# Reshaping a minibinder against a STAS domain protein

The surface covered by our binder was a patch of helices and neighboring loops, with hydrophobic side chains scattered among polar and charged ones. It belonged to a STAS domain-containing protein from a Leptospiraceae bacterium.

Target sequence: MAFDPELSEEDVIQVEQVDKGIVARILESEVTMFSLPEIRSVLMEIVQKKPTFLILDFARSDYMDSSSIALIFKIQNEILGYQGRFCVTALKPSLKKVLGAVVREDEMAFFETVEEAMQSVTG

Starting design, a 78-residue minibinder: MSEKERRDELLEKEYLENARDLVELMKKAKDDPERVSRIAEILFEVLYQVQAGDLPEERKERIIKEAAELFYKFVESQ

All structures and effects on binding described here came from computer prediction, with nothing measured at the bench. Each candidate added mutations to the binder and was compared with the working design, the best one so far.

## E14D

We began with E14D in helix 1, and the predicted effect was strongly negative. Glu14 had rested against the target's Met33, Leu36 and Pro37 while forming a salt bridge with Arg40. With aspartate, no reliable complex emerged. The charge was preserved, so the shorter side chain probably lacked the reach for both jobs.

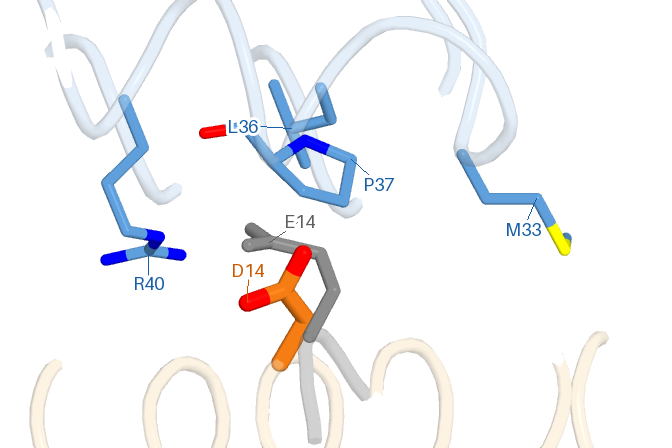
E14D beside Met33, Leu36, Pro37 and Arg40, with the old side chain gray, the new one orange and target residues blue. The close-ups each come from a single predicted structure, whose polar contacts are dashed; the description keeps to bonds found in a majority of the models.

## E17L, N18S and F71Y

Together, E17L, N18S and F71Y had a positive predicted effect and became the working design. In helix 1, Leu17 lay against the target's Arg40, which glutamate had only grazed. Ser18 still touched the target's Ser67, but gave up asparagine's hydrogen bond to that backbone and its contact with Met33. Position 71, in helix 3, had no lasting target contact either way. This candidate alone could not apportion the credit.

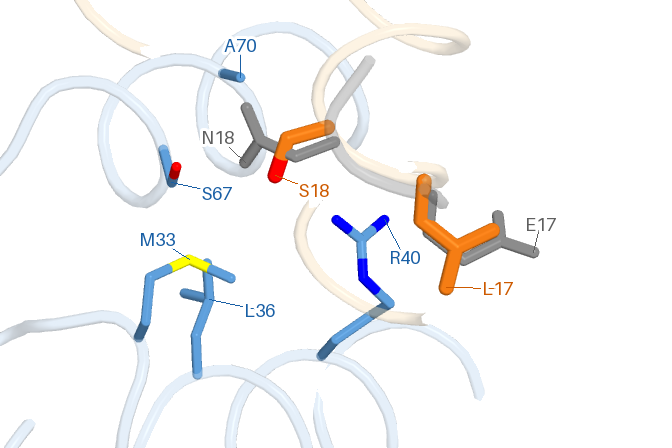
N18S and E17L near the target's Met33, Leu36, Arg40, Ser67 and Ala70.

## L22F

For L22F in helix 1, the predicted effect was essentially neutral, so leucine stayed. Leu22 had touched the target's Ala70, and the larger ring also reached Ser67 and Ile69. Losses elsewhere, including the hydrogen bond from binder Gln49 to target Asp65, may have offset the gains.

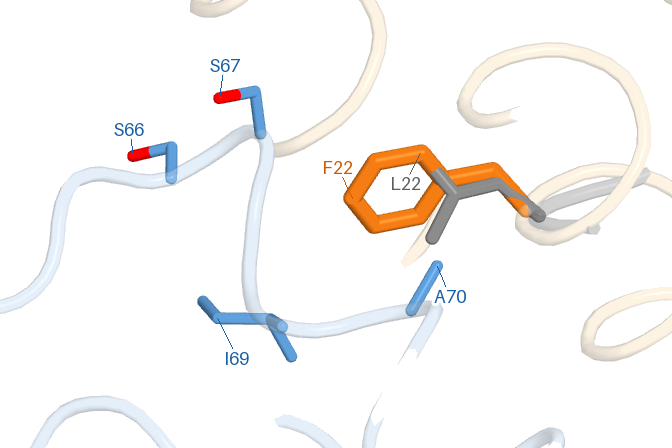
L22F with the target's Ser66, Ser67, Ile69 and Ala70.

## L17E

L17E restored the original glutamate, with a negative predicted effect. Close contact with the target's Arg40 dwindled to a graze. This isolated leucine's contribution: covering arginine's hydrocarbon stem apparently did more here than offering an opposite charge. We kept Leu17.

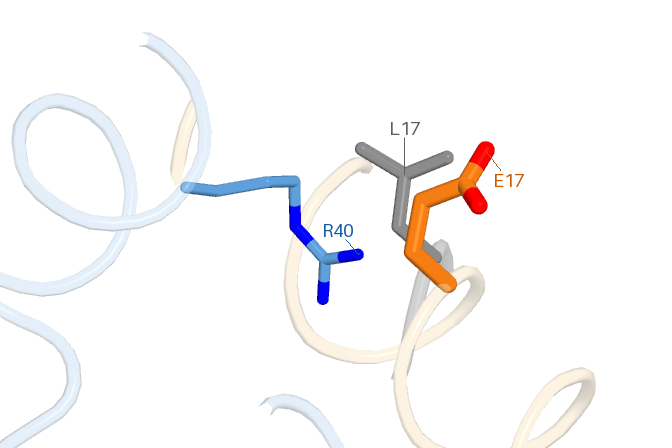
L17E next to the target's Arg40.

## K28L

K28L, farther along helix 1, came out negative in the prediction and was dropped. Both side chains touched the target's Asn77, although the distant bond from binder Gln49 to target Asp65 disappeared. Lysine may suit this polar neighbor better, but the contacts offered no clear explanation.

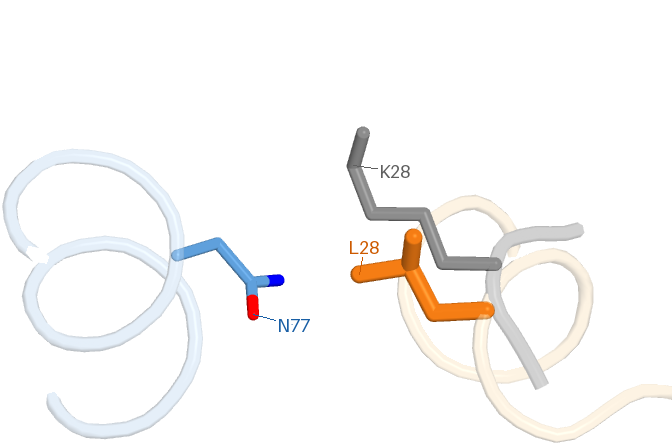
K28L alongside the target's Asn77.

## E14V, I39M and V46L

Combining E14V with I39M and V46L in helix 2 produced a sharply negative predicted effect. No dependable binding arrangement remained. Valine could not reproduce Glu14's salt bridge to the target's Arg40, a plausible cause. However, Ile39 had touched target Val102 and Val46 had touched Ser66, so either replacement could also have contributed.

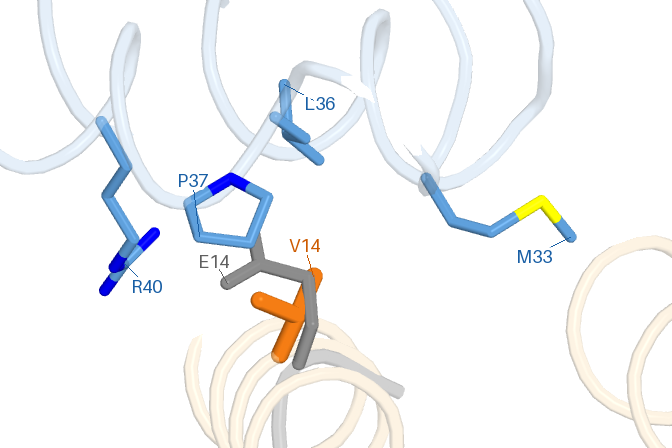
E14V among the target's Met33, Leu36, Pro37 and Arg40.

## L22A

With L22A, the predicted effect was negative. Alanine lost leucine's hold on the target's Ala70, and new contact there from binder Asp21 evidently did not compensate. Since phenylalanine had been tolerated, this position seemed to need a hydrophobic side chain long enough to span the gap.

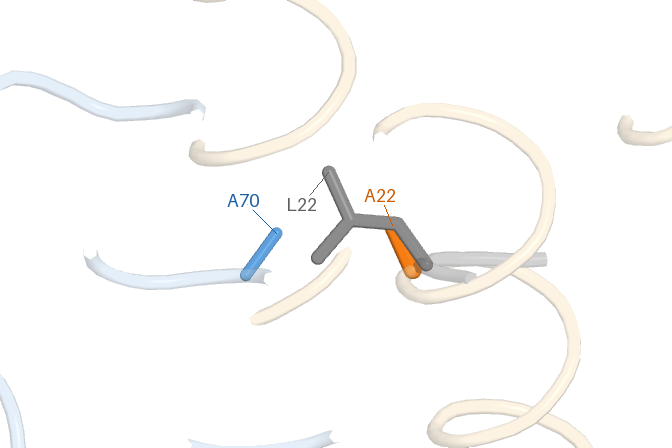
L22A opposite the target's Ala70.

## Y15F, R35N and R38A

The predicted effect of Y15F, R35N and R38A was heavily negative. The binder could no longer be placed with confidence. Tyr15 in helix 1 had touched the target's Met33. In helix 2, Arg38 had rested on target Ala101, while Arg35 had hydrogen-bonded to the Val102 backbone and paired with Glu107. Shortening both arginines may have released this edge, though no mutation was tested separately.

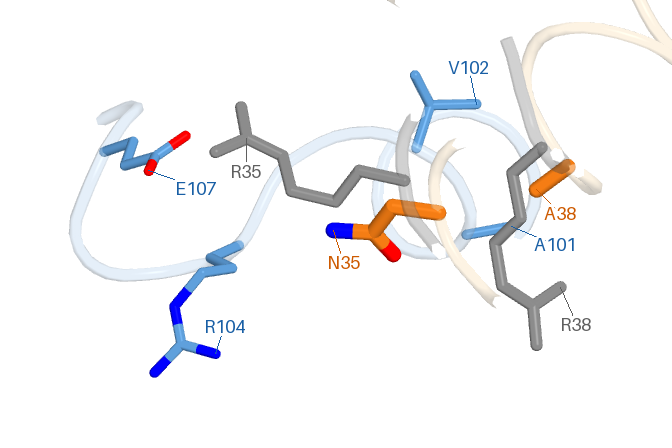
R35N and R38A near the target's Ala101, Val102, Arg104 and Glu107.

## L25Y

Next came L25Y in helix 1, whose predicted effect was positive. Leucine had touched only the target's Phe73. Tyrosine kept that contact, extended to Gln76, Asn77, Val102 and Val103, and hydrogen-bonded to Glu107. A broad ring tipped with a hydroxyl seemed well matched to a hydrophobic patch with a polar rim. Tyr25 joined the working design.

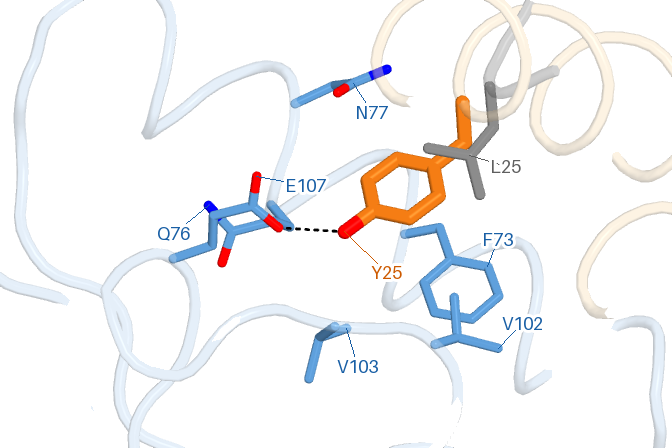
L25Y with the target's Phe73, Gln76, Asn77, Val102, Val103 and Glu107.

## E14K, L17K and Q49I

When E14K, L17K and Q49I were combined, the predicted effect was deeply negative. No credible complex formed. Both lysines replaced residues that had engaged the target's Arg40, making charge repulsion a reasonable suspect. Gln49 in helix 2 had by then only brushed target Asp65, Ser66 and Ser67, and isoleucine's role remained unknown.

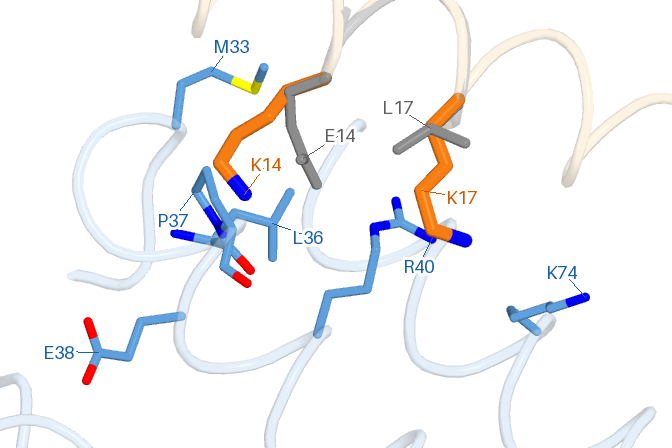
E14K and L17K, overlaid on the earlier design's pose, near the target's Met33, Leu36, Pro37, Glu38 and Arg40.

## L11F

L11F, early in helix 1, gave a positive predicted effect and was carried forward. In the working design, leucine had touched the target's Met33, whereas phenylalanine covered Phe34 as well. Binder Glu14 also regained packing against target Arg40. The wider aromatic face probably buried more of this hydrophobic loop.

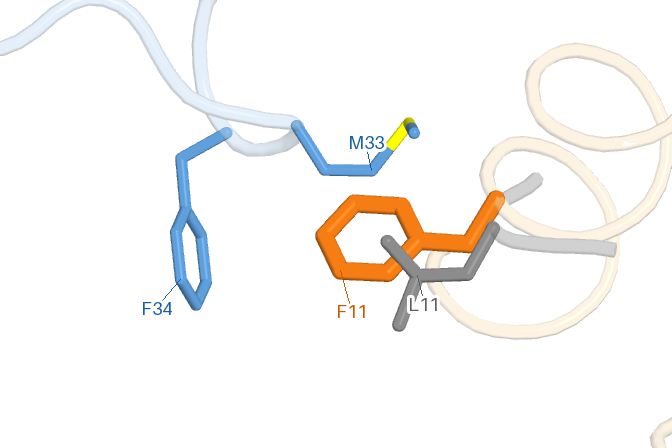
L11F against the target's Met33 and Phe34.

## Y25D

Y25D registered as negative in the prediction. Aspartate hydrogen-bonded to the target's Asn77 but surrendered tyrosine's broad packing and its bond to Glu107. Binder Leu22 also lost touch with target Phe73. A polar link appeared to be poor compensation for uncovering that patch, and tyrosine remained.

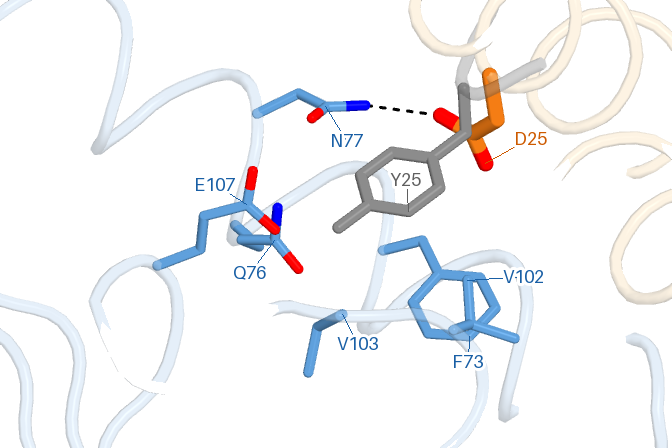
Y25D with the target's Phe73, Gln76, Asn77, Val102, Val103 and Glu107.

## L22Y, V46L and Q49N

For L22Y, V46L and Q49N, the predicted effect was markedly negative. Tyr22 retained contact with the target's Ala70 and Phe73 and added hydrogen bonds to its backbone. Leu46 spread from target Ser66 to Ser67, while position 49 stayed marginal. Meanwhile, binder Tyr25 lost target Val102, and binder Ile42 lost Phe73. The bulkier residues may have displaced useful packing, but the contacts did not readily explain so large a decline.

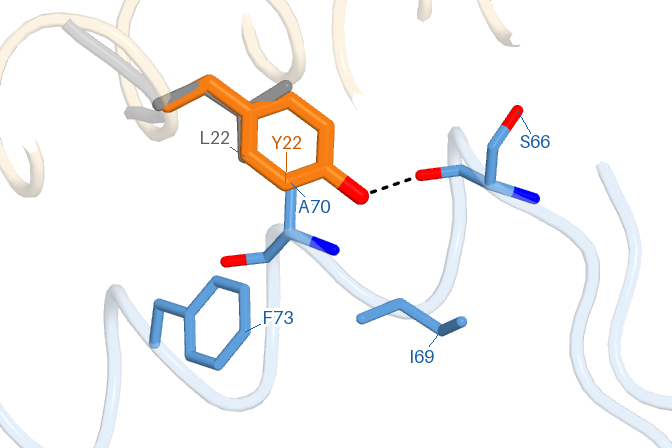
L22Y near the target's Ser66, Ile69, Ala70 and Phe73.

## F11Y, L17K and Y25E

F11Y, L17K and Y25E together carried a strongly negative predicted effect. Tyr11 preserved the contacts with the target's Met33 and Phe34. Lys17, however, put positive charge beside target Arg40, and Glu25 put negative charge near Glu107 while losing much of tyrosine's packing. The salt bridge from binder Arg35 to Glu107 also vanished. Repulsion and reduced coverage were plausible causes, though their shares could not be separated.

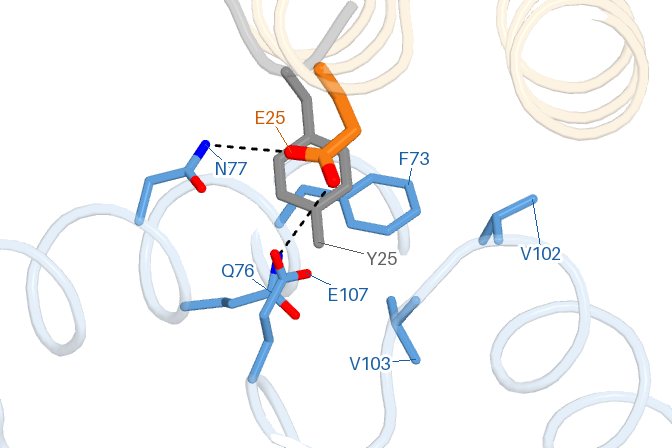
Y25E facing the target's Phe73, Gln76, Asn77, Val102, Val103 and Glu107.

## F11E, S18K and Q49E

Introducing F11E, S18K and Q49E made the predicted effect severely negative. The binder's placement became uncertain. Glu11 replaced the ring that had covered the target's Met33 and Phe34, Lys18 added bulk where serine had met Ser67, and Glu49 brought an acid to a position near Asp65. Any of these could have hurt.

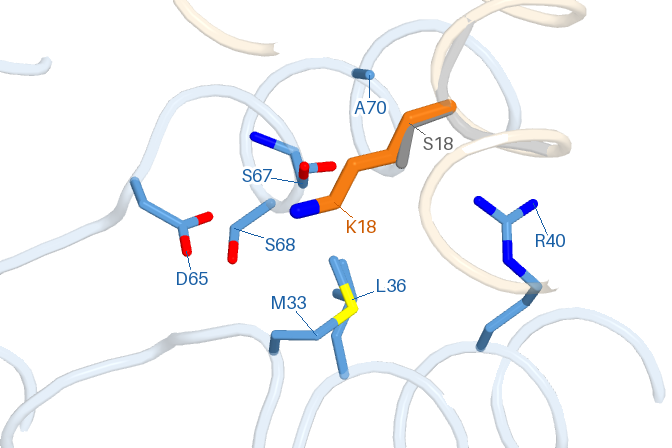
S18K, overlaid on the earlier design's pose, near the target's Met33, Leu36, Asp65, Ser67 and Ala70.

## E24A

E24A in helix 1 had a negligible predicted effect and was not adopted. Glutamate had only skimmed the target's Asn77, and alanine made no lasting contact, so there was probably little to lose.

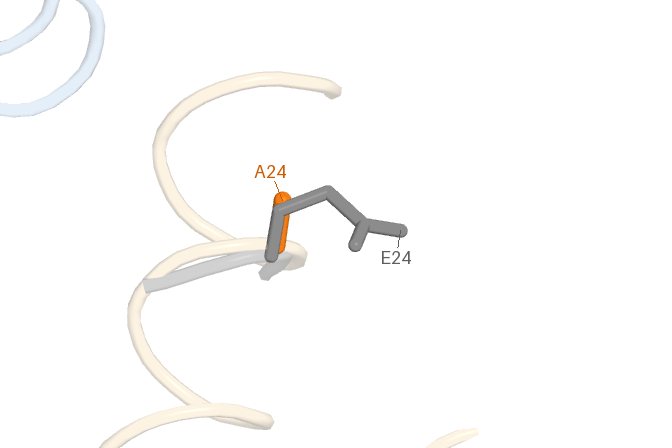
E24A, with no target residue close enough to be drawn.

## E14S, Y25D and S37A

With E14S, Y25D and S37A, the predicted effect was very negative. No trustworthy complex resulted. Serine removed the charge that had paired with the target's Arg40, and Asp25 had already been unfavorable alone. Ser37 in helix 2 had made no stable target contact, which made its replacement a less likely cause.

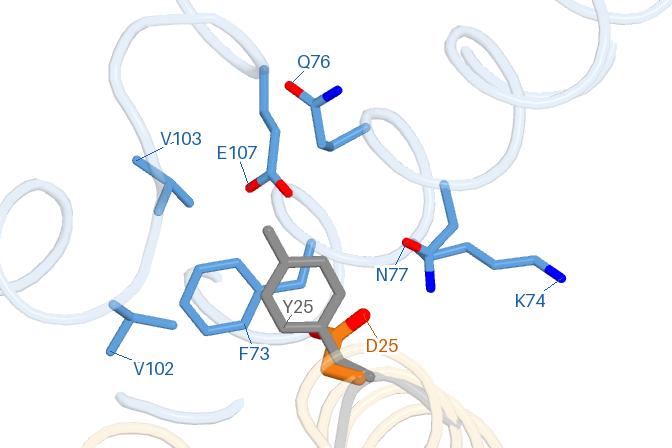
Y25D, overlaid on the earlier design's pose, near the target's Phe73, Asn77, Val102 and Glu107.

## What the target favored

The best design overall carried L11F, E17L, N18S, L25Y and F71Y. It was predicted to be far better than the start, with a confidently modelled interface.

Final design: MSEKERRDELFEKEYLLSARDLVEYMKKAKDDPERVSRIAEILFEVLYQVQAGDLPEERKERIIKEAAELYYKFVESQ

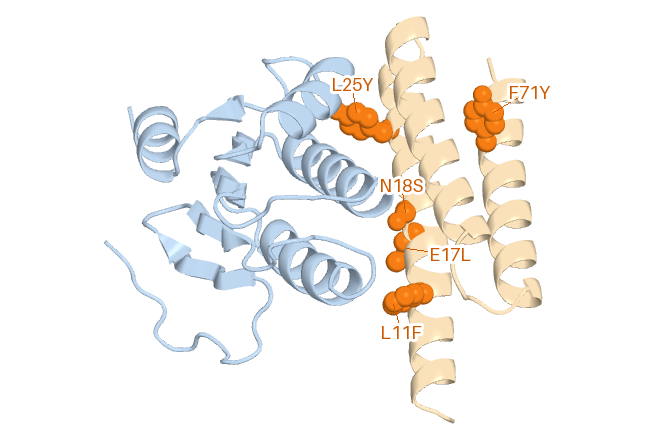
The final complex, with the target pale blue, the binder pale orange and side chains that differ from the start as orange spheres.

Along binder helix 1, the predictions favored phenylalanine at 11 over the target's Met33 and Phe34. Around target Arg40, they favored glutamate at 14 for its charge and reach, with leucine at 17 for packing and Asp21 supplying another salt bridge. Position 22 called for leucine or phenylalanine against target Ala70, and position 25 for tyrosine spanning Phe73 to Glu107. Lysine was preferred to leucine at 28.

In helix 2, Arg35, Arg38 and Ile39 held the target's edge around Ala101 and Val102, while Ile42 and Val46 covered Ser66. None was tested alone, nor were Ser18 and Tyr71.

The predictions argued against shortening Glu14 or Leu22 and against replacing Tyr25 with an acid. Less directly, they discouraged positive charge beside the target's Arg40. Extra hydrogen bonds were no guarantee of improvement: the favored mutations tended to broaden packing while preserving existing charge pairs.